The binder covered a largely helical surface of a CheY-like chemotaxis protein from Nocardioides. One target helix supplied most of it, running from a cluster of aspartates through exposed nonpolar side chains and a histidine. The start of another helix added a leucine, a glutamine and a glutamate.

The target sequence was: MGRSAVLVVDDDDDFRALVRLHLVASGFEVEEADSGEGALELVETSPPALVLSDLRMGGMDGAEVRERLARSHPDLPVFVWSALPTRAPSVMRKGLQALESVIAEHRETLLAQRSAQRSAQSSAQHSRRADTA

The starting design, a 90-residue minibinder, was: HLSEEEQIELLEFALMNDFTEAQVRRAIDLIVENIEPEISPQDLLVEAFIRRFAALQAAGPSDREMERFERNSFTVIRIIREVERRLAAQ

The two are predicted to dock like this:
């Protein structure tokens, strides 16, 4: 169940662990992959709410991960970031500010989703009770 | 000997203070010497991080304070992983 999970994809184990710590402390469930290939497998078996991927990884890079997921899971947000300057479009600079921006955007999405779930459950509950009243 | 709570508190101090790498390494070695076999030092770090991050968020931290926290956190997790690799090679 990955409805609220963030998938962090980075072949730097230490930095990936730091990102995980930050996300968990912010109230998110976190899944991890150390490769683009591993990330694609995880999305298929346990779809996350959001993917945050390093651009430069051995094997499949983050841009390819984003491209493939855009085809297979078009509603899945995928953010790509890099420690190094890049000409690639839509790539964030790695750092605290970018991570905080992803957290803020994802938190807002989760709150909206929770509100919709509560309304649906409440309506279903009230409908059943109204039928018996 | 350090209790689990004291191990977590030691990690909290390392996250919030500008320890040298040698001081961090000493703290981690002490934790590893006292930690229960089923508990990983990274799990203790997660708990310490949650506690200190919650406090930092509540205080309304500046970008500089967040950068410092990130830098200290990176140093601590990197050294834990170095120690874990060393122990796994034994």
């Amino acid at each position: 169940m990955g409805r609220s999970a963030v998938l962090v994809v980075d072949d730097d184990d230490d930095f990936r662990a730091l990102v995980r710590l930050h996300l968990v402390a912010s109230g998110f469930e976190v899944e991890e992959a150390d490769s683009g290939e591993g990330a694609l497998e995880l999305v298929e078996t346990s779809p996350p709410a959001l993917v945050l991927s390093d651009l430069r990884m051995g094997g499949m890079d983050g841009a390819e991960v984003r491209e493939r997921l855009a085809r297979s899971h078009p509603d899945l947000p995928v953010f790509v970031w890099s420690a190094l300057p890049t000409r690639a479009p839509s790539v964030m600079r790695k750092g605290l500010q970018a991570l905080e921006s992803v957290i803020a955007e994802h938190r807002e999405t989760l709150l909206a989703q929770r509100s919709a779930q509560r309304s649906a459950q409440s309506s279903a509950q009230h409908s059943r009770r109204a039928d018996t009243a | 000997h350090l209790s689990e709570e004291e191990q977590i508190e030691l990690l909290e101090f390392a996250l919030m203070n500008d320890f040298t790498e040698a001081q961090v390494r000493r703290a981690i070695d002490l934790i590893v010497e006292n930690i229960e076999p089923e508990i990983s030092p990274q799990d203790l770090l997660v708990e310490a991080f949650i506690r200190r991050f919650a406090a930092l968020q509540a205080a309304g931290p500046s970008d500089r304070e967040m950068e410092r926290f990130e830098r200290n956190s990176f140093t601590v997790i990197r050294i834990i992983r170095e120690v874990e690799r060393r122990l796994a090679a034994q």

The binder met this surface with its third and fourth helices. Each step introduced mutations into the template, meaning the best design up to that point. All structures and binding effects came from computation, and none from measurement.

## Step 1: positions 46, 66 and 74

In the starting design, binder V46 lay against target L21 and V24, M66 grazed target L96, and F74 covered target D14, F15 and L18. When V46->L/M66->I/F74->Q was evaluated, the predicted result was a far looser binder than the template. No reliable pose emerged. Replacing a ring on a largely nonpolar patch with an amide was a plausible cause, though not an isolated one.

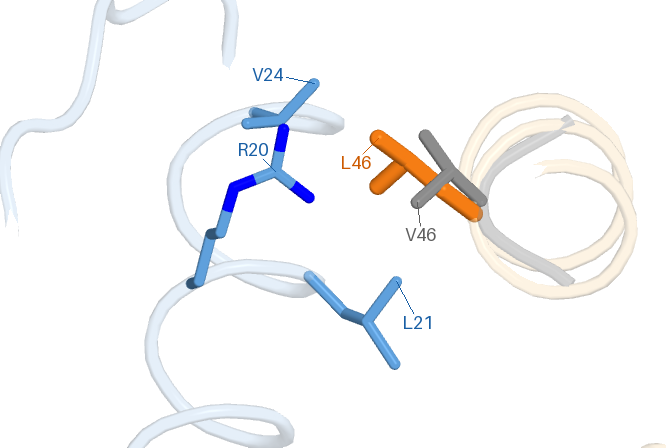
Binder V46->L is overlaid on the template pose, with the old side chain gray, the new one orange, and target R20, L21 and V24 blue. Dashes in these pictures mark polar contacts in a single prediction; the text follows the consensus of the predictions, so the two can differ.

## Step 2: positions 45 and 77

Binder L45 rested on target L21, and binder I77 on target A17. Scoring L45->V/I77->T suggested much poorer binding, with no dependable placement. Both side chains became smaller and one more polar, which may have loosened their hydrophobic packing.

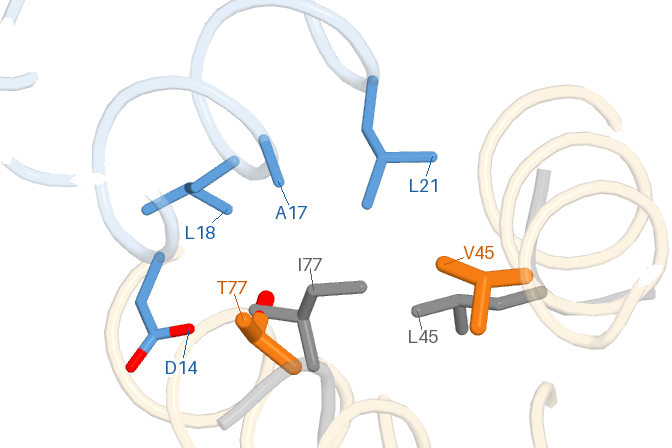
Binder I77->T and L45->V are overlaid on the template pose beside target D14, A17, L18 and L21.

## Step 3: positions 66, 77 and 78

M66->F/I77->K/R78->K replaced binder residues that touched target L96, A17 and D14, respectively, the first only lightly. Per the model, it probably impaired recognition severely. The new contacts were uncertain, but a lysine facing an alanine could have shed water without finding a compensating charge.

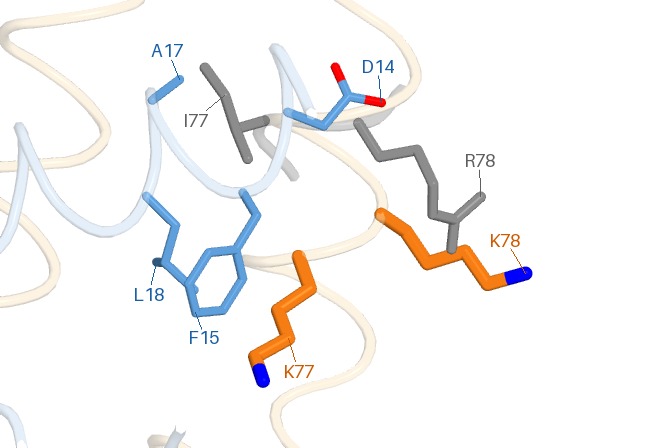
Binder I77->K and R78->K appear on the template pose with target D14, F15, A17 and L18.

## Step 4: positions 45, 49 and 78

Binder F49 spanned target L21, H22 and A25, sharing the leucine with binder L45, while R78 met target D14. Predicted affinity after L45->Y/F49->D/R78->E stood far below that of the template. The complex was poorly defined. One new carboxylate would have faced nonpolar surface and the other an aspartate, both probably unfavorable.

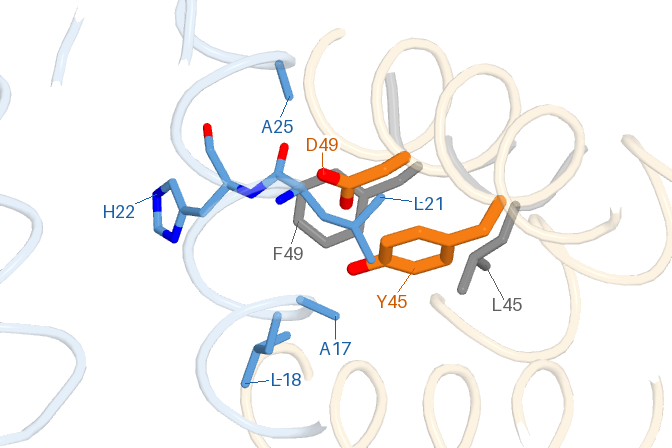
Binder F49->D and L45->Y are superposed on the template pose near target A17, L18, L21, H22 and A25.

## Step 5: position 50

Binder I50 sat against target A25. Against the template, I50->F was predicted to leave a much poorer binder. Although no trustworthy pose was obtained, the loss belonged to this mutation alone, suggesting that there was too little room for a ring opposite the alanine.

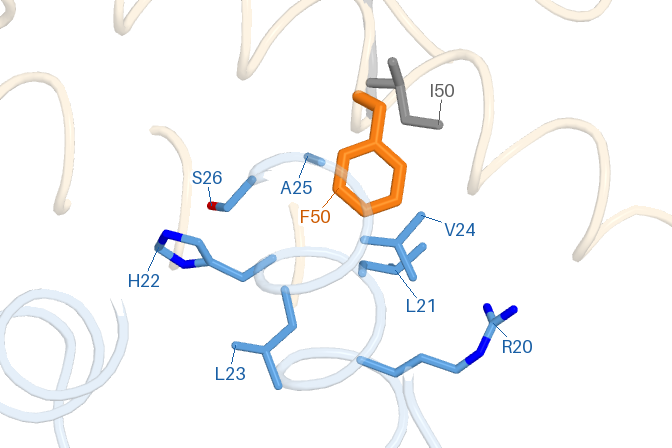
Binder I50->F is placed on the template pose alongside target residues R20 through S26.

## Step 6: positions 53, 66 and 81

Binder F53 leaned on target H22, M66 brushed target L96, and R81 formed a salt bridge with target D14. With F53->H/M66->F/R81->T introduced, computed affinity fell. The binder could not be placed with confidence. Threonine could not have kept the ion pair, which may have accounted for part of the decline.

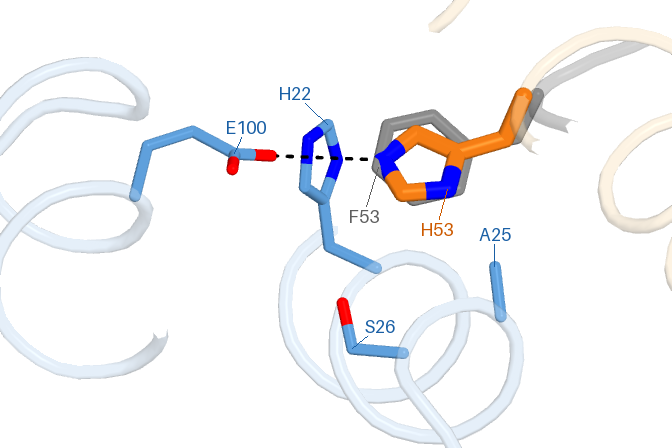
Binder F53->H is shown with target H22, A25, S26 and E100.

## Step 7: positions 45 and 49

L45->M/F49->I altered two binder residues that converged on target L21, the second also reaching target H22 and A25. The modelled binder was far looser than the template and lacked a convincing pose. Since both replacements were nonpolar, hydrophobicity alone seemed insufficient, and shape probably mattered at one or both positions.

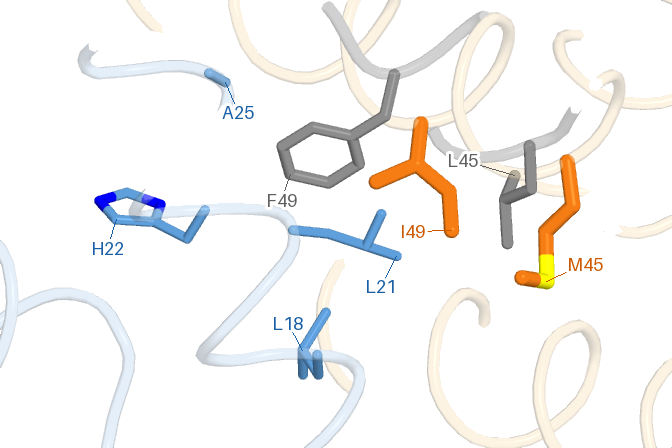
Binder F49->I and L45->M are shown with target L18, L21, H22 and A25.

## Step 8: positions 50, 53 and 81

Binder I50 and F53 contacted target A25 and H22, respectively, and binder R81 paired with target D14. Scoring I50->M/F53->I/R81->K suggested much weaker binding. No reliable geometry was available to apportion the loss, but keeping a positive charge at position 81 did not protect this combination.

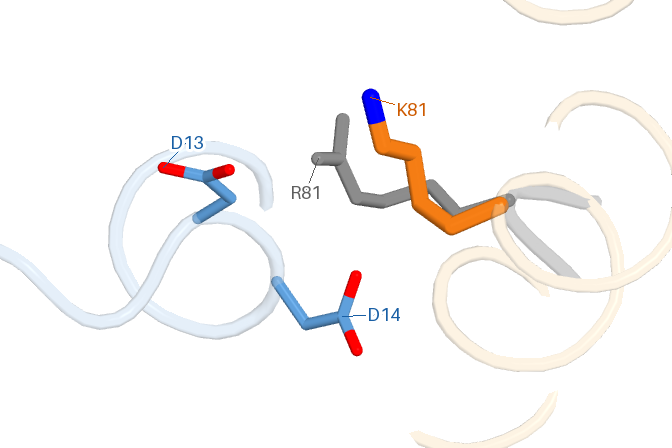
Binder R81->K is overlaid on the template pose near target D13 and D14.

## Step 9: positions 50, 70 and 81

I50->W/E70->W/R81->H replaced the binder's contacts with target A25 and L96 and its salt bridge to target D14. According to the model, recognition was probably impaired. The pose remained unsettled. Two bulky indoles may have crowded the interface, and a mostly neutral histidine would have been a weak partner for aspartate.

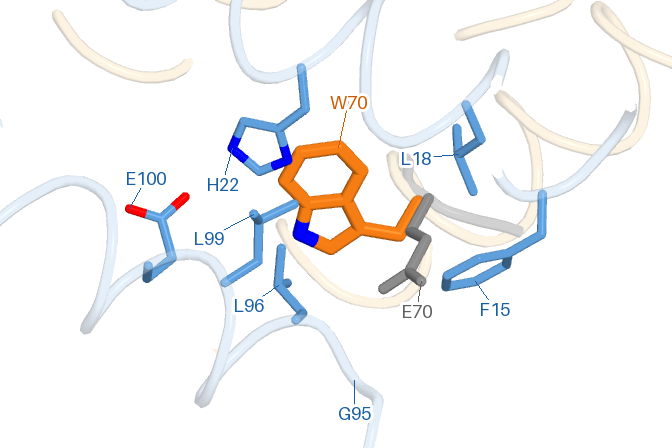
Binder E70->W appears on the template pose among target F15, L18, H22, G95, L96, L99 and E100.

## Step 10: positions 45 and 78

Binder L45 packed against target L21, and binder R78 against target D14. After L45->G/R78->K, expected affinity stood far below the template's, and no clear pose was found. Glycine removed a nonpolar side chain and may have destabilized helix 3, although the lysine could also have contributed.

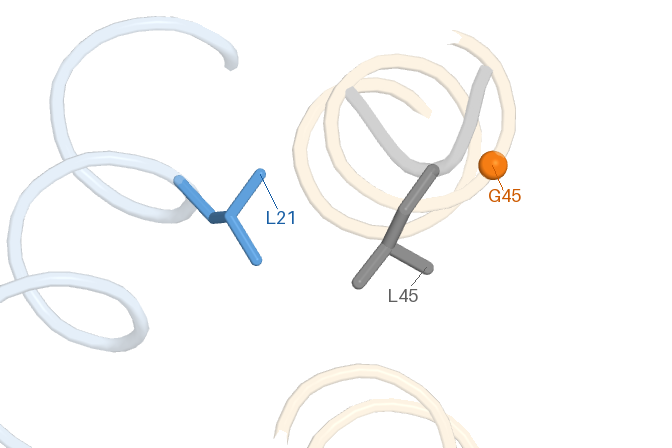
Binder L45->G is set on the template pose opposite target L21.

## Step 11: positions 45, 49 and 78

L45->V/F49->Q/R78->F changed the binder pair covering target L21, H22 and A25, along with the arginine beside target D14. It was predicted to leave a much poorer binder, whose contacts could not be assigned. Reduced nonpolar cover and the loss of a cation near the aspartate were both reasonable explanations.

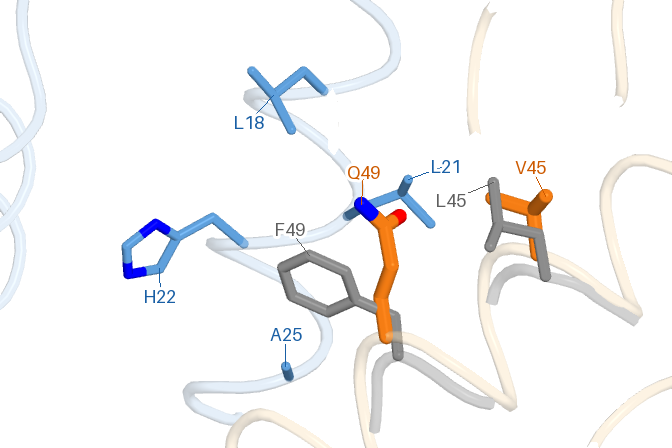
Binder F49->Q and L45->V are superposed on the template pose with target L18, L21, H22 and A25.

## Step 12: position 78

Binder R78, on helix 4, lay against target D14. With R78->S alone introduced, predicted affinity fell sharply, and the pose became unreliable. The arginine therefore mattered in this template, perhaps because its length and positive charge suited the acidic end of the target helix.

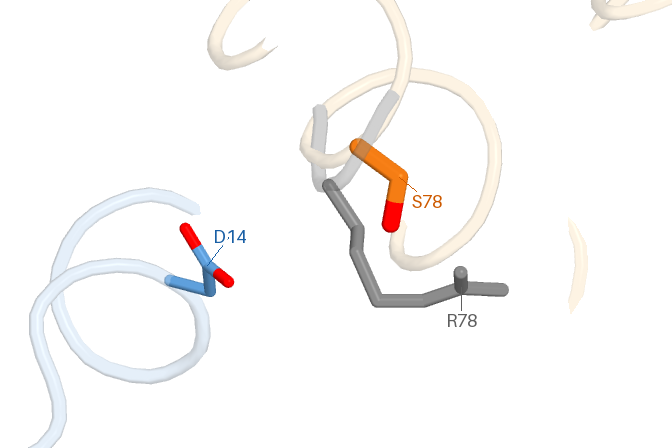
Binder R78->S is overlaid on the template pose beside target D14.

## Step 13: positions 63, 74 and 78

Binder D63 hydrogen-bonded to target Q97, F74 rested on target D14, F15 and L18, and R78 adjoined the same aspartate. Evaluation of D63->A/F74->S/R78->L predicted a far looser binder, with no credible pose. Removing a hydrogen-bonding group, a ring and a cation probably weakened attachment along helix 4, but their shares could not be separated.

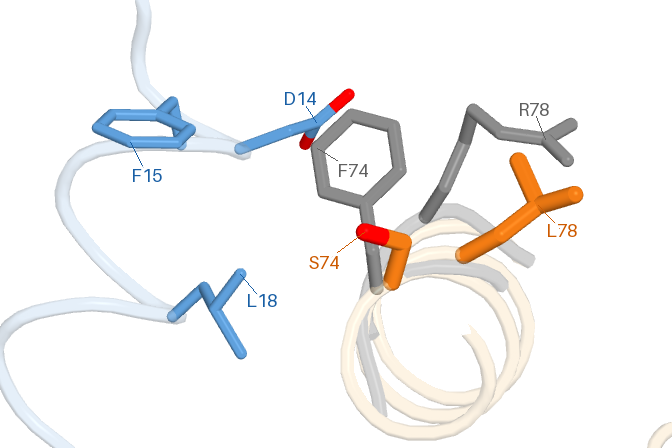
Binder F74->S and R78->L appear on the template pose with target D14, F15 and L18.

## Step 14: positions 53 and 70

Binder F53 touched target H22, and binder E70 touched target L96. Scoring F53->R/E70->D suggested better binding, and this variant became the template. Binder R53 made a hydrogen bond to target S26 and a salt bridge to target E100, while D70 kept the leucine contact. The new polar interactions may have outweighed the loss of the bridge between binder R81 and target D14, though neither mutation was tested alone here.

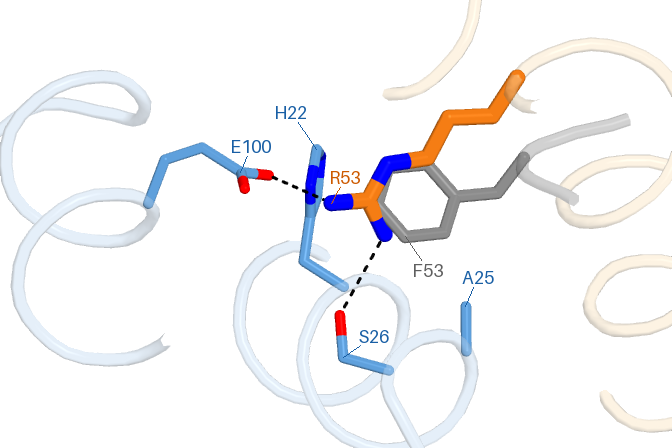
Binder F53->R is shown with target H22, A25, S26 and E100.

## Step 15: position 50

Binder I50 still packed against target A25. Computed affinity after I50->A stood below that of the template. The binder's new alanine scarcely reached A25 on the target. Binder V46 gained contact with that residue, and binder R81 met target D13 and regained its bridge to target D14, but these gains apparently did not repay the lost packing.

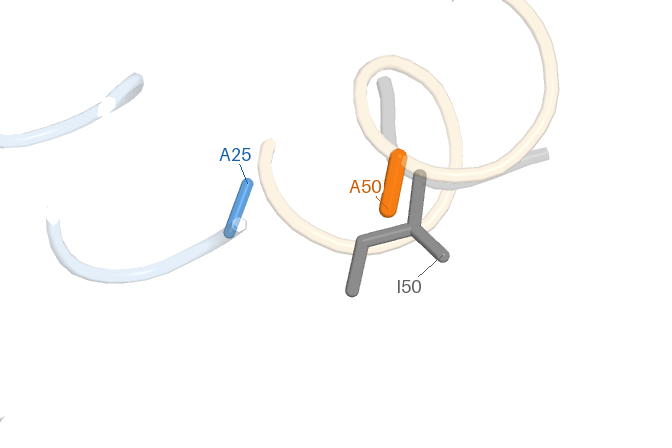
Binder I50->A is shown opposite target A25.

## Step 16: positions 49, 50 and 70

Binder F49 covered target L21, H22 and A25, I50 shared that alanine, and D70 lay on target L96. Per the model, F49->Y/I50->A/D70->E probably enhanced recognition greatly, and all three mutations were carried forward.

Binder Y49 kept the ring's contacts and added a hydrogen bond to target H22. Binder A50 only grazed target A25, and E70 stayed on target L96. Elsewhere, binder R53 gained packing on target H22, while binder R81 touched target D13, bridged to target D14 and no longer lay near the like charge of target R16. Since I50->A alone had been unfavorable, the tyrosine hydroxyl offered an attractive explanation, but it was not isolated from the restored glutamate.

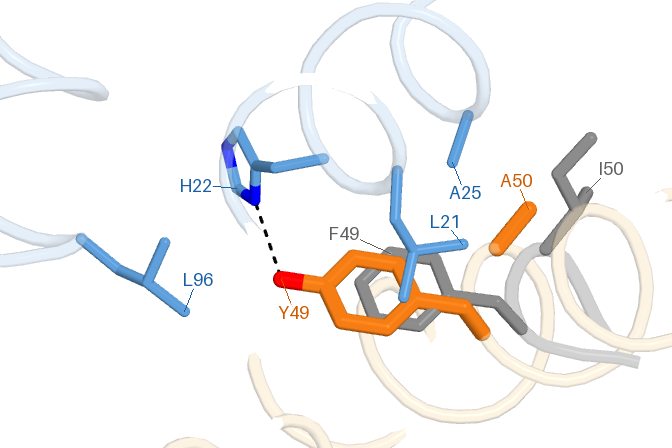
Binder F49->Y and I50->A are shown with target L21, H22, A25 and L96.

## Step 17: positions 50 and 74

A50->I/F74->K replaced the binder alanine skimming target A25 and the ring on target D14, F15 and L18. Against the template, it was predicted to give a much poorer binder. The pose shifted, and although binder I50 packed on target A25 again, K74 contacted only target D14. Uncovering the nonpolar patch was the likelier cause, with the nearby acid apparently offering little compensation.

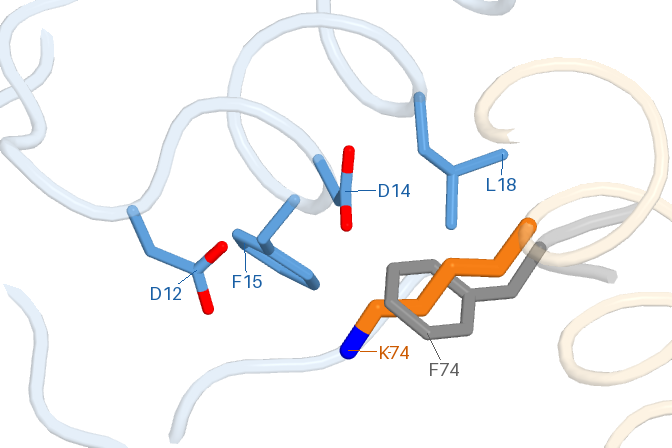
Binder F74->K is shown with target D12, D14, F15 and L18.

## Step 18: positions 70, 74 and 77

Binder E70 contacted target L96, F74 covered target D14, F15 and L18, and I77 now reached both target A17 and L18. With E70->H/F74->Y/I77->Y introduced, modelled affinity fell steeply. No dependable pose remained. The tyrosines may have brought too much bulk or unsatisfied hydroxyls into a closely packed region.

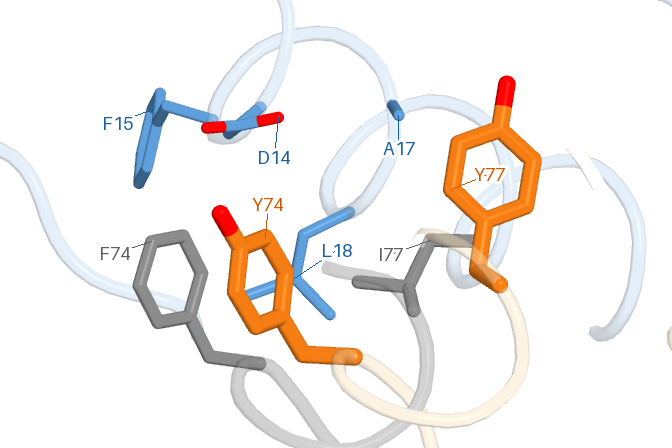
Binder I77->Y and F74->Y are shown with target D14, F15, A17 and L18.

## Step 19: position 53

Binder R53 lay on target H22 and formed a salt bridge with target E100. When R53->F was evaluated, the predicted result was a tighter binder than the template, and the mutation was kept. The ring packed on both target residues. Binder M66 and F69 gained packing on target L96, and binder I77 on target L21, whereas R78 left target D14 and R81 lost its packing on target D13 and A17.

Broader nonpolar contact seemed to outweigh the ion pair. The contrast with step 14 suggested either that the preference at position 53 depended on its neighbors or that E70->D had supplied the earlier gain.

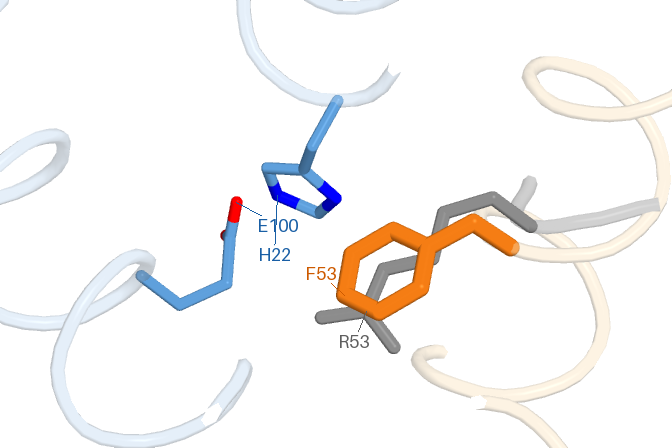
Binder R53->F is shown with target H22 and E100.

## The interface as a whole

The best design overall was that of step 19: HLSEEEQIELLEFALMNDFTEAQVRRAIDLIVENIEPEISPQDLLVEAYARRFAALQAAGPSDREMERFERNSFTVIRIIREVERRLAAQ

It differed from the start only by F49->Y/I50->A, yet was predicted to bind far better, with a confidently modelled interface.

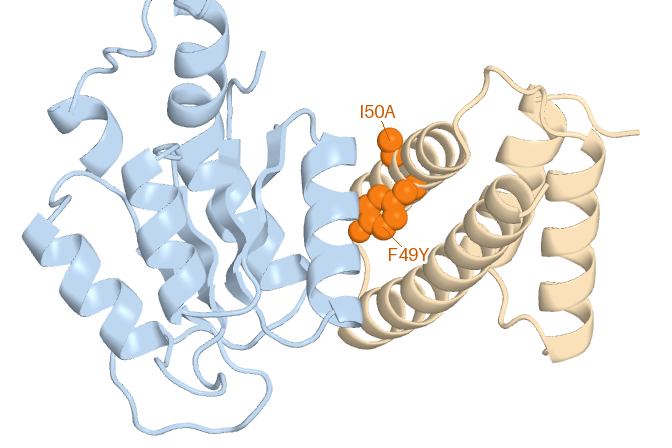
The final complex is shown with the target pale blue, the binder pale orange, and the side chains changed by F49->Y/I50->A as orange spheres.

The predictions favored a well-fitted nonpolar center. On binder helix 3, this meant leucine at 45 against target L21, valine at 46 against target V24 and A25, and tyrosine at 49, packing while hydrogen-bonding to target H22. Alanine at 50 was favored only in designs with that tyrosine, where phenylalanine also outranked arginine at 53. On helix 4, phenylalanine at 74 and isoleucine at 77 covered target F15, A17, L18 and L21, while binder M66 and F69 met target L96.

At the edges, the favored design paired binder R81 with target D14 and binder D63 with target Q97, though neither was tested alone. It also retained binder R78, which had mattered in the starting design. The predictions argued against an aromatic ring at 50 and serine at 78. Less directly, because the mutations came in groups, they also argued against shortening 45, removing the ring at 49, or placing polar or charged side chains at 74 and 77.